Biochemist: Which surface does the binder cover? The target is trafficking protein particle complex subunit 2, from leotiomyceta, and the binder is a 72-residue miniprotein.

Target sequence: MSYYFVIISPTDTPLFELTFGTSKAGGDGIARFRNGETSRYMNQFIVHAALDVVEEVQWLTPNMWLKVIDSYAPTSSHVSCFIAGSNHRFMLLHQPTPMPTSSAGSRASTISSNSIPHNPTSPQTEDAIRQFMTEVFELWVKASMNPFYRLNSQVVSPVFRQRVTAAGRKWL

Starting binder: GLSASEVIEKMREIFEILRDNPDLSEEEKEALYDELFGLEEYAIENPGFSDDEKRRINDVLEENGYPPIPLN

Backbone model:
Amino acid sequence: MSYYFVIISPTDTPLFELTFGTSKAGGDGIARFRNGETSRYMNQFIVHAALDVVEEVQWLTPNMWLKVIDSYAPTSSHVSCFIAGSNHRFMLLHQPTPMPTSSAGSRASTISSNSIPHNPTSPQTEDAIRQFMTEVFELWVKASMNPFYRLNSQVVSPVFRQRVTAAGRKWL
Amino acid sequence: GLSASEVIEKMREIFEILRDNPDLSEEEKEALYDELFGLEEYAIENPGFSDDEKRRINDVLEENGYPPIPLN
């Protein structure tokens, strides 16, 4: 699976962005997106368009965990959201990792016939993403309370990035 | 406030503890990572740190497998 994670401030400013891949649901664990060279721009667009859906649905529940709130069919992308009481939005775009068919000609036919479809809304997938979001939310709370961090500034800390990456590899 | 050398010394102490004590509890490791985050944010936000001082801090981070903090 390939992931694009972003923390968005209450004023819609991105505070933290991370791209990563995992192999837990299959694949080699390397992040690749269907858009290739334009994937960062497209992923940003998909996530920011999903914020309009978050604004509509967040008032329908007291829960911080909103699950999958939007999708983008052309890239098989789904957007999951966790929203804090401070209105910080934790957005995860998740997409099946495309496997290169040209580099694995005979294997490509075998992989295609034996591939297990990913279900982004299965209870197992939803629970894994929820646990990731919960762990990152706890990391964010600690970071936001640090006296040297200026609230709502960009999070550029290497340790924070490594800890979020590790949480992704642990749960996803 | 802390000098660049004091930041470096504190970072090295944290990395040494983590490296030499693999049996630390998760709570103990989290406390060390939280302190390391604070040292990073102090260096990022301190206008008195030159690019050379930030490069010295980045040498410590890179020796321990972390990406660098941004320069000024």

Structural biologist: It covers a largely nonpolar patch: target A143, P158, V159 and F160 in helices, and F148, Y149 and V156 in a loop. Polar N146 and S157 lie among them, along with positively charged K142, R150 and R163. The binder meets it with its second helix and a loop near its C-terminus. However believable they sound, all these structures and binding effects are computed rather than measured.

Biochemist: The first step is E40D/E41Q, in that helix. Binder E40 hydrogen-bonds to target S157 and the V159 backbone, while E41 lies against target F148 and Y149. What happens?

Structural biologist: Predicted affinity is higher, so this becomes the parent sequence, the best so far and the base for further swaps. D40 keeps the hydrogen bonds and nestles against S157, and Q41 keeps the aromatic contacts. Binder D34 adds a salt bridge to target K142. A shorter acid may fit more snugly, and a neutral amide may be easier to bury, but neither swap can be credited alone.

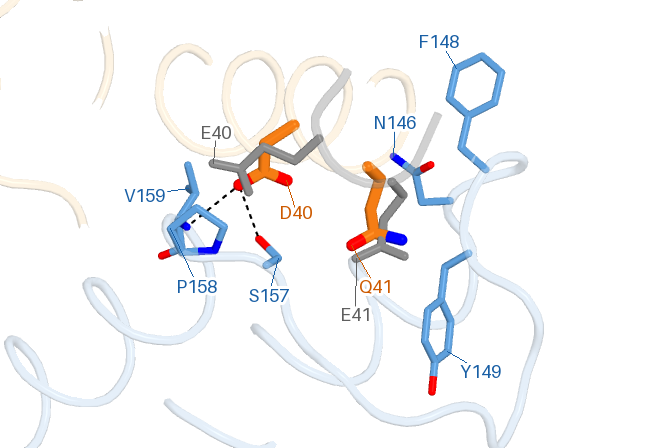
E40D/E41Q near target F148, Y149, S157 and V159, with old side chains gray, new ones orange and target residues blue. Only one of the repeated predictions is pictured each time, with dashes for its possible hydrogen bonds; a bond that most other predictions lack is treated as absent in the text.

Biochemist: What about E30D/D40F? Binder E30 pairs with target K142, and D40 bonds to S157 and V159.

Structural biologist: It ranks far worse, and the model cannot place the binder reliably. Phenylalanine is bulky and cannot make those hydrogen bonds, so I suspect D40F.

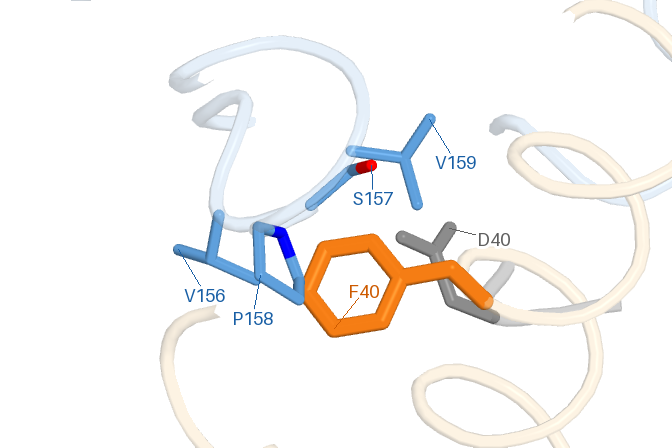
D40F laid onto the parent's pose, near target S157, P158 and V159.

Biochemist: And Q41W alone, where the glutamine rests on target F148 and Y149?

Structural biologist: This variant is much less likely to bind, by the model, and has no dependable pose. Aromatic neighbors do not guarantee room for another ring, and tryptophan is probably too large here.

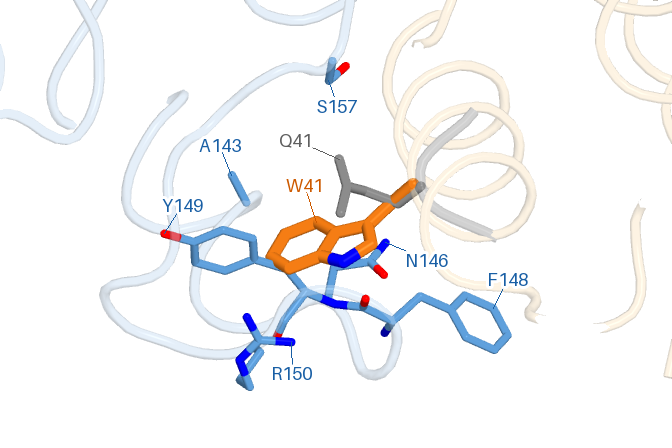
Q41W overlaid on the parent's pose, near target F148 and Y149.

Biochemist: Next is L36M/E45Y. Binder L36 touches target V159, and E45 forms a salt bridge with target R150.

Structural biologist: It is expected to be a weaker binder. M36 still reaches V159, but Y45 only grazes target F148, S153 and Q154, and binder Q41 loses Y149. Trading a charge pair for glancing contacts could explain it, though the methionine may contribute.

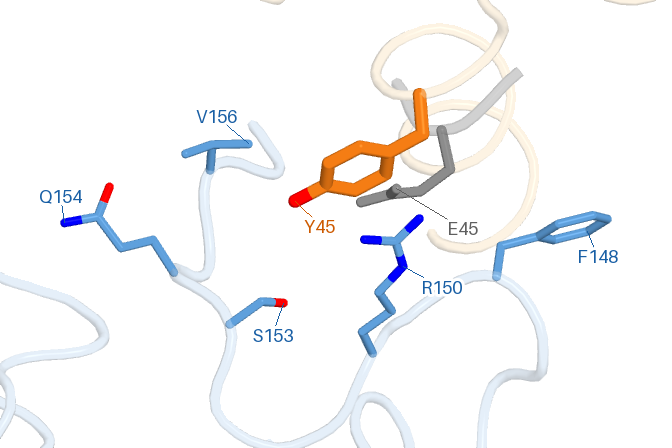
E45Y with target F148, R150, S153 and Q154.

Biochemist: How does D34Q/Y42I fare? Binder D34 pairs with target K142 and R163, and Y42 leans on target F148.

Structural biologist: Predicted affinity is far lower, with no trustworthy placement. Isoleucine may be a poor substitute for a ring against F148, but a charge goes too, and this step cannot separate the effects.

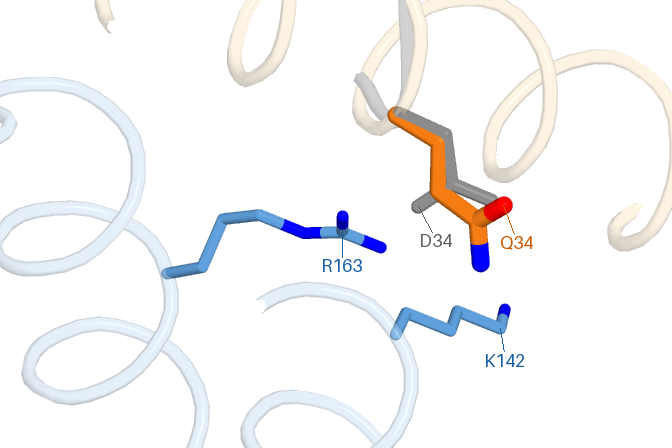
D34Q set onto the parent's pose, beside target K142 and R163.

Biochemist: Take E30M/G65P. Binder E30 has its salt bridge to K142, and G65, in the loop, just brushes target Q162.

Structural biologist: That ranks much worse, and the binder's position is uncertain. Methionine cannot pair with lysine, and proline may forbid a backbone shape that glycine allows. Either could be responsible.

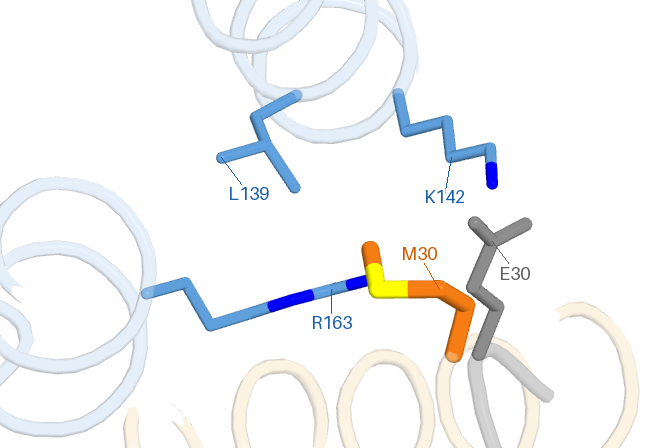
E30M superposed on the parent's pose, near target L139, K142 and R163.

Biochemist: What of D40R/Y42F? The binder's aspartate bonds to S157 and V159, and its tyrosine contacts F148.

Structural biologist: A far weaker binder is expected, with no convincing pose. Y42F removes only a hydroxyl, so arginine is the likelier cause: it is long and cannot accept a hydrogen bond from the V159 backbone NH.

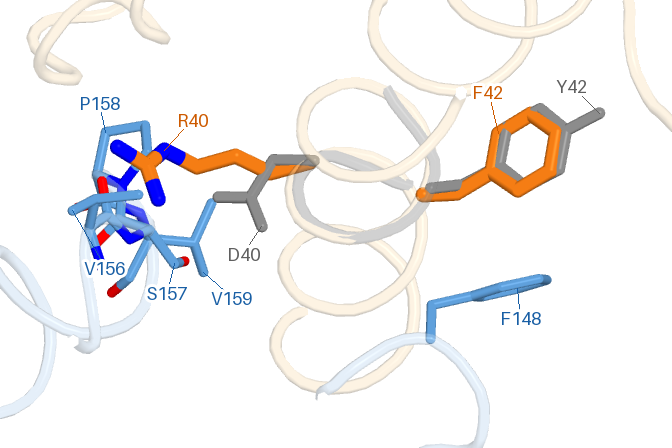
D40R/Y42F laid onto the parent's pose, near target F148, S157 and V159.

Biochemist: Then F37M/D40K. Binder F37 sits among target A143, N146, S157 and F160, near D40's hydrogen bonds.

Structural biologist: By the model, binding is much less likely, and no arrangement is reliable. Methionine may fill the ring's space poorly, while lysine, like arginine, cannot accept hydrogen bonds. The blame could be shared.

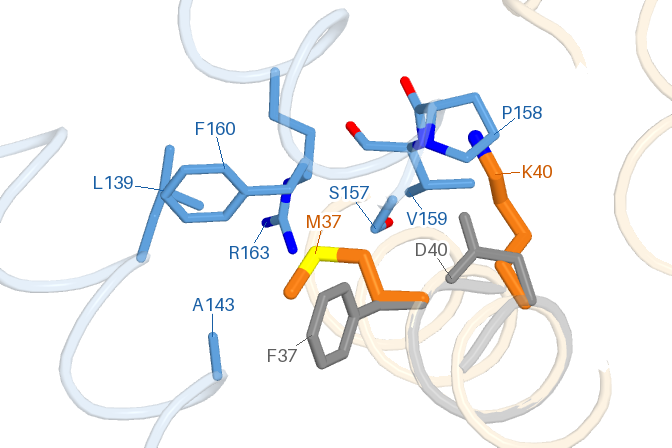
F37M/D40K overlaid on the parent's pose, near target A143, S157, V159 and F160.

Biochemist: And L36D/Y42V, changing the binder residues that touch V159 and F148?

Structural biologist: The pair ranks far worse and yields no credible complex. Aspartate would put a charge against nonpolar V159, and valine offers F148 little surface. Both also favor helices less than the residues they replace.

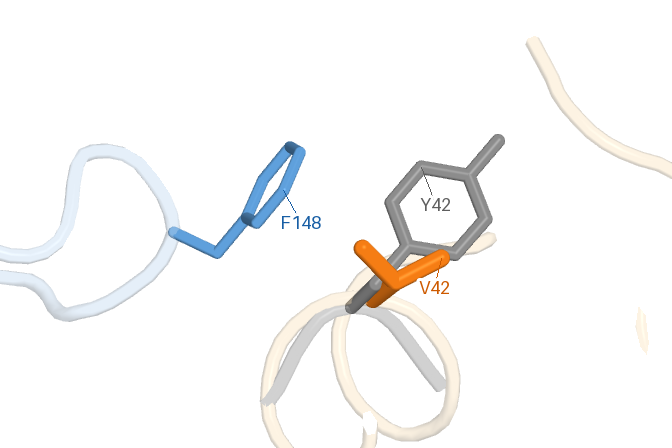
Y42V set onto the parent's pose, beside target F148.

Biochemist: What does Q41R do on its own, at the contact with F148 and Y149?

Structural biologist: Predicted affinity falls sharply, and the pose is doubtful. Together with tryptophan, this suggests limited room at binder position 41. A positive charge near target R150 may also hurt.

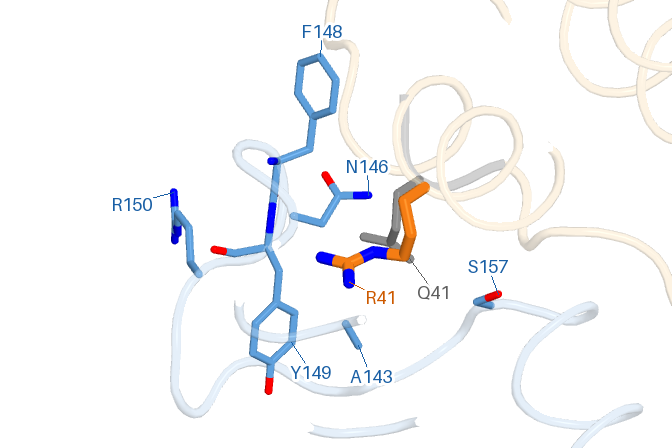
Q41R with target F148, Y149 and R150.

Biochemist: Consider D34S/F37D. Binder D34 pairs with K142 and R163, and F37 contacts A143, N146, S157 and F160.

Structural biologist: It is expected to be a much weaker binder, and the model settles on no clear placement. Replacing a central ring with a small acid probably leaves a gap and buries a charge, on top of the lost salt bridges.

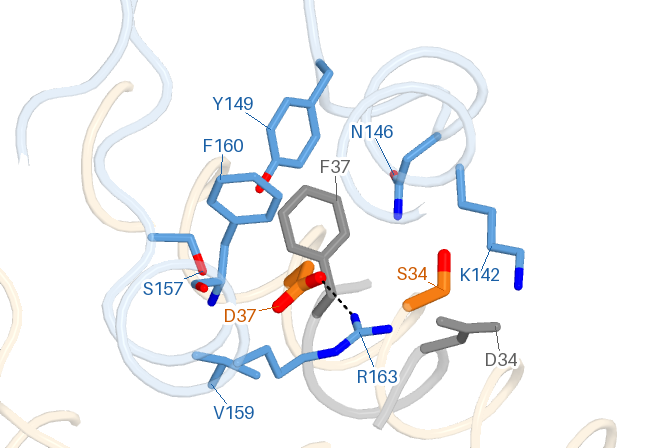
D34S/F37D near target K142, N146, F160 and R163.

Biochemist: How about D34F/Y66R? Besides the charge-paired D34, that changes binder Y66, which lies on target V159 and Q162.

Structural biologist: It ranks far below the parent sequence, without a dependable pose. Phenylalanine may crowd K142 and R163, and arginine brings a positive charge toward an already positive area. I cannot say which matters more.

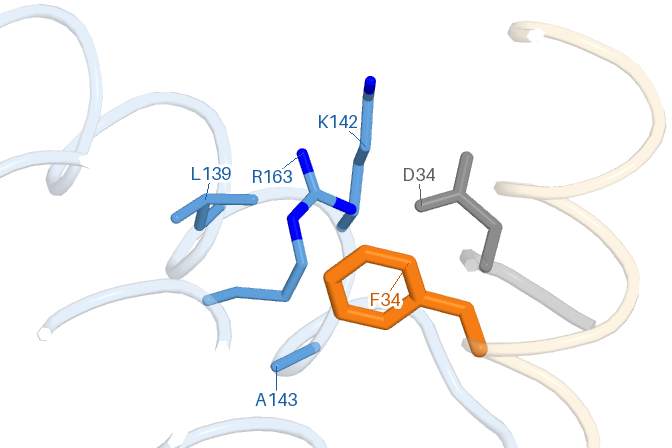
D34F with target L139, K142, A143 and R163.

Biochemist: Now E30D by itself, shortening the binder acid that pairs with K142?

Structural biologist: This is more likely to bind, by the model, and becomes the parent sequence. D30 forms salt bridges with R163 as well as K142, so the shorter chain seems to place its charge between them. It also points to D40F as the trouble in the earlier E30D/D40F.

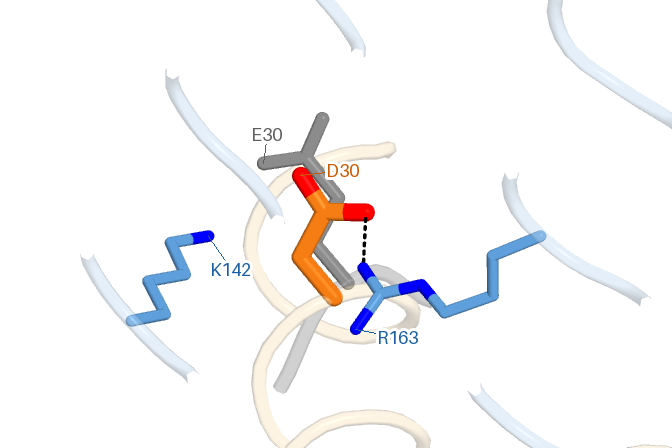
E30D with target K142 and R163.

Biochemist: From there, D34S/Y66F? Binder D34 still pairs with K142 and R163, and Y66 touches V159 and Q162.

Structural biologist: Predicted affinity is much lower. F66 keeps those contacts, but S34 has only a hydrogen bond from its backbone to target N146, and binder I44 loses target S157. Serine may be too short to engage K142, although the missing tyrosine hydroxyl could matter too.

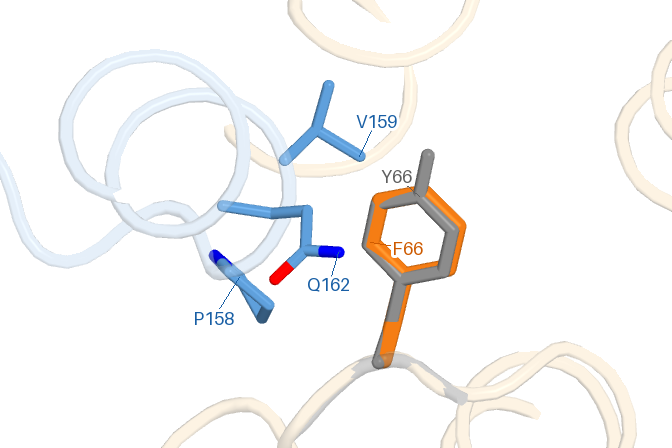
Y66F with target P158, V159 and Q162.

Biochemist: What about S5D, in the binder's first helix, where the serine has no steady target contact?

Structural biologist: It ranks about the same, so the parent sequence stays. D5 makes no lasting contact either, which presumably explains the indifference.

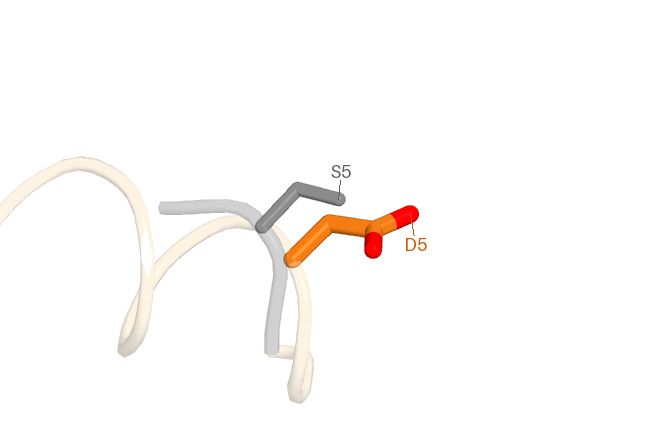
S5D, with no target residue close enough to draw.

Biochemist: And K10R/D30E? Binder K10 has no regular partner on the target, while D30 pairs with K142 and R163.

Structural biologist: Predicted affinity is essentially unchanged, and neither swap is kept. R10 finds no partner, and E30 pairs only with K142. The contacts don't explain why undoing E30D costs so little here, so aspartate's advantage deserves some caution.

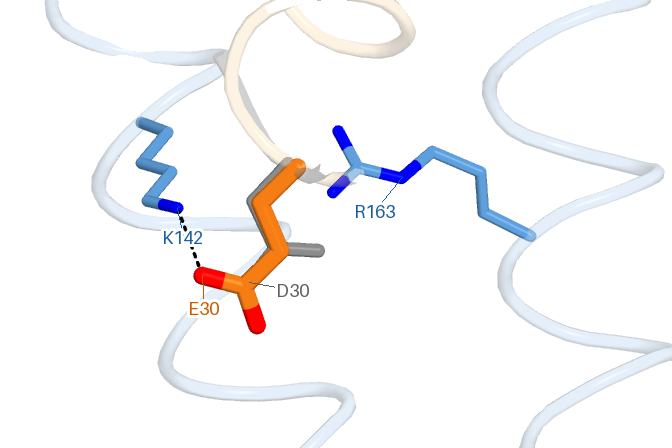
D30E with target K142 and R163.

Biochemist: Suppose K10R/D34Q, combining that noncontact position with the other binder acid that pairs with K142 and R163.

Structural biologist: It is about as likely to bind, by the model, and the parent sequence stands. Q34 rests against K142 without salt bridges, and binder L61 picks up target P158. The charge at 34 thus seems dispensable, at least with D30 present. That casts suspicion on Y42I in D34Q/Y42I, though that variant still had E30.

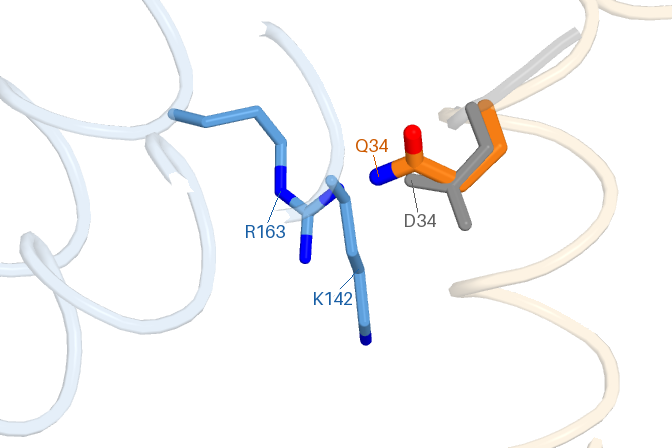
D34Q beside target K142 and R163.

Biochemist: Next, D34Q/I69V. Binder D34 has those same salt bridges, and I69, in the loop, touches target P158.

Structural biologist: This is expected to be a stronger binder, and both swaps enter the parent sequence. Q34 lies against K142 and hydrogen-bonds to the target L139 backbone, while its own backbone bonds to N146. V69 keeps P158. Elsewhere, binder L2 gains F148, D30 moves against K142 and Y33 gains V159, while Q41 loses F148, I44 loses S157 and P70 loses V156. Since D34Q made little difference alongside K10R, the smaller valine may let the interface resettle, but I69V is never tested alone.

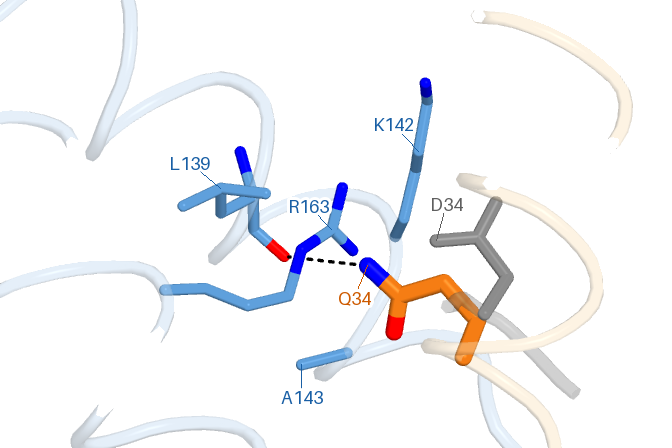
D34Q with target L139, K142, A143 and R163.

Biochemist: Which design comes out best overall?

Structural biologist: That one, carrying E30D/D34Q/E40D/E41Q/I69V. It ranks far better than the start, and its predicted interface is confident.

Final sequence: GLSASEVIEKMREIFEILRDNPDLSEEEKDALYQELFGLDQYAIENPGFSDDEKRRINDVLEENGYPPVPLN

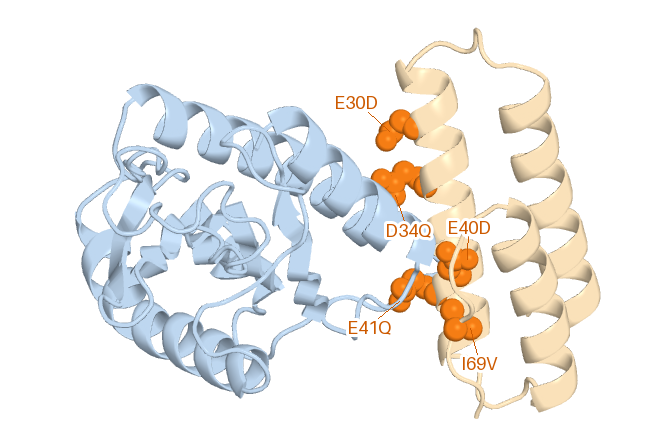
The whole final complex, with the target pale blue, the binder pale orange and side chains that differ from the start as orange spheres.

Biochemist: So what does this target want from a binder?

Structural biologist: The predictions favor a helix with compact polar side chains around an aromatic center. Binder F37 supplies that center, against target A143, N146, Y149, S157 and F160. Position 40 suits a short acid that bonds to S157 and the V159 backbone. Position 41 suits glutamine, which in the final design touches Y149 and bonds to the backbone of target Q154, V156 and S157. Facing K142 and R163, the predictions favor an acid at 30, perhaps best aspartate, while glutamine can serve at 34.

Around these, the favored design keeps nonpolar surfaces together: binder Y33 and L36 on V159, Y42 on F148, I44 on V156, and Y66, P67 and V69 on P158. The clearest things to avoid are tryptophan or arginine at 41 and phenylalanine at 40. Positive charge at 40, serine or phenylalanine at 34, an acid at 36, and loss of the rings at 37, 42 or 66 also look unfavorable, though that evidence comes only from paired swaps.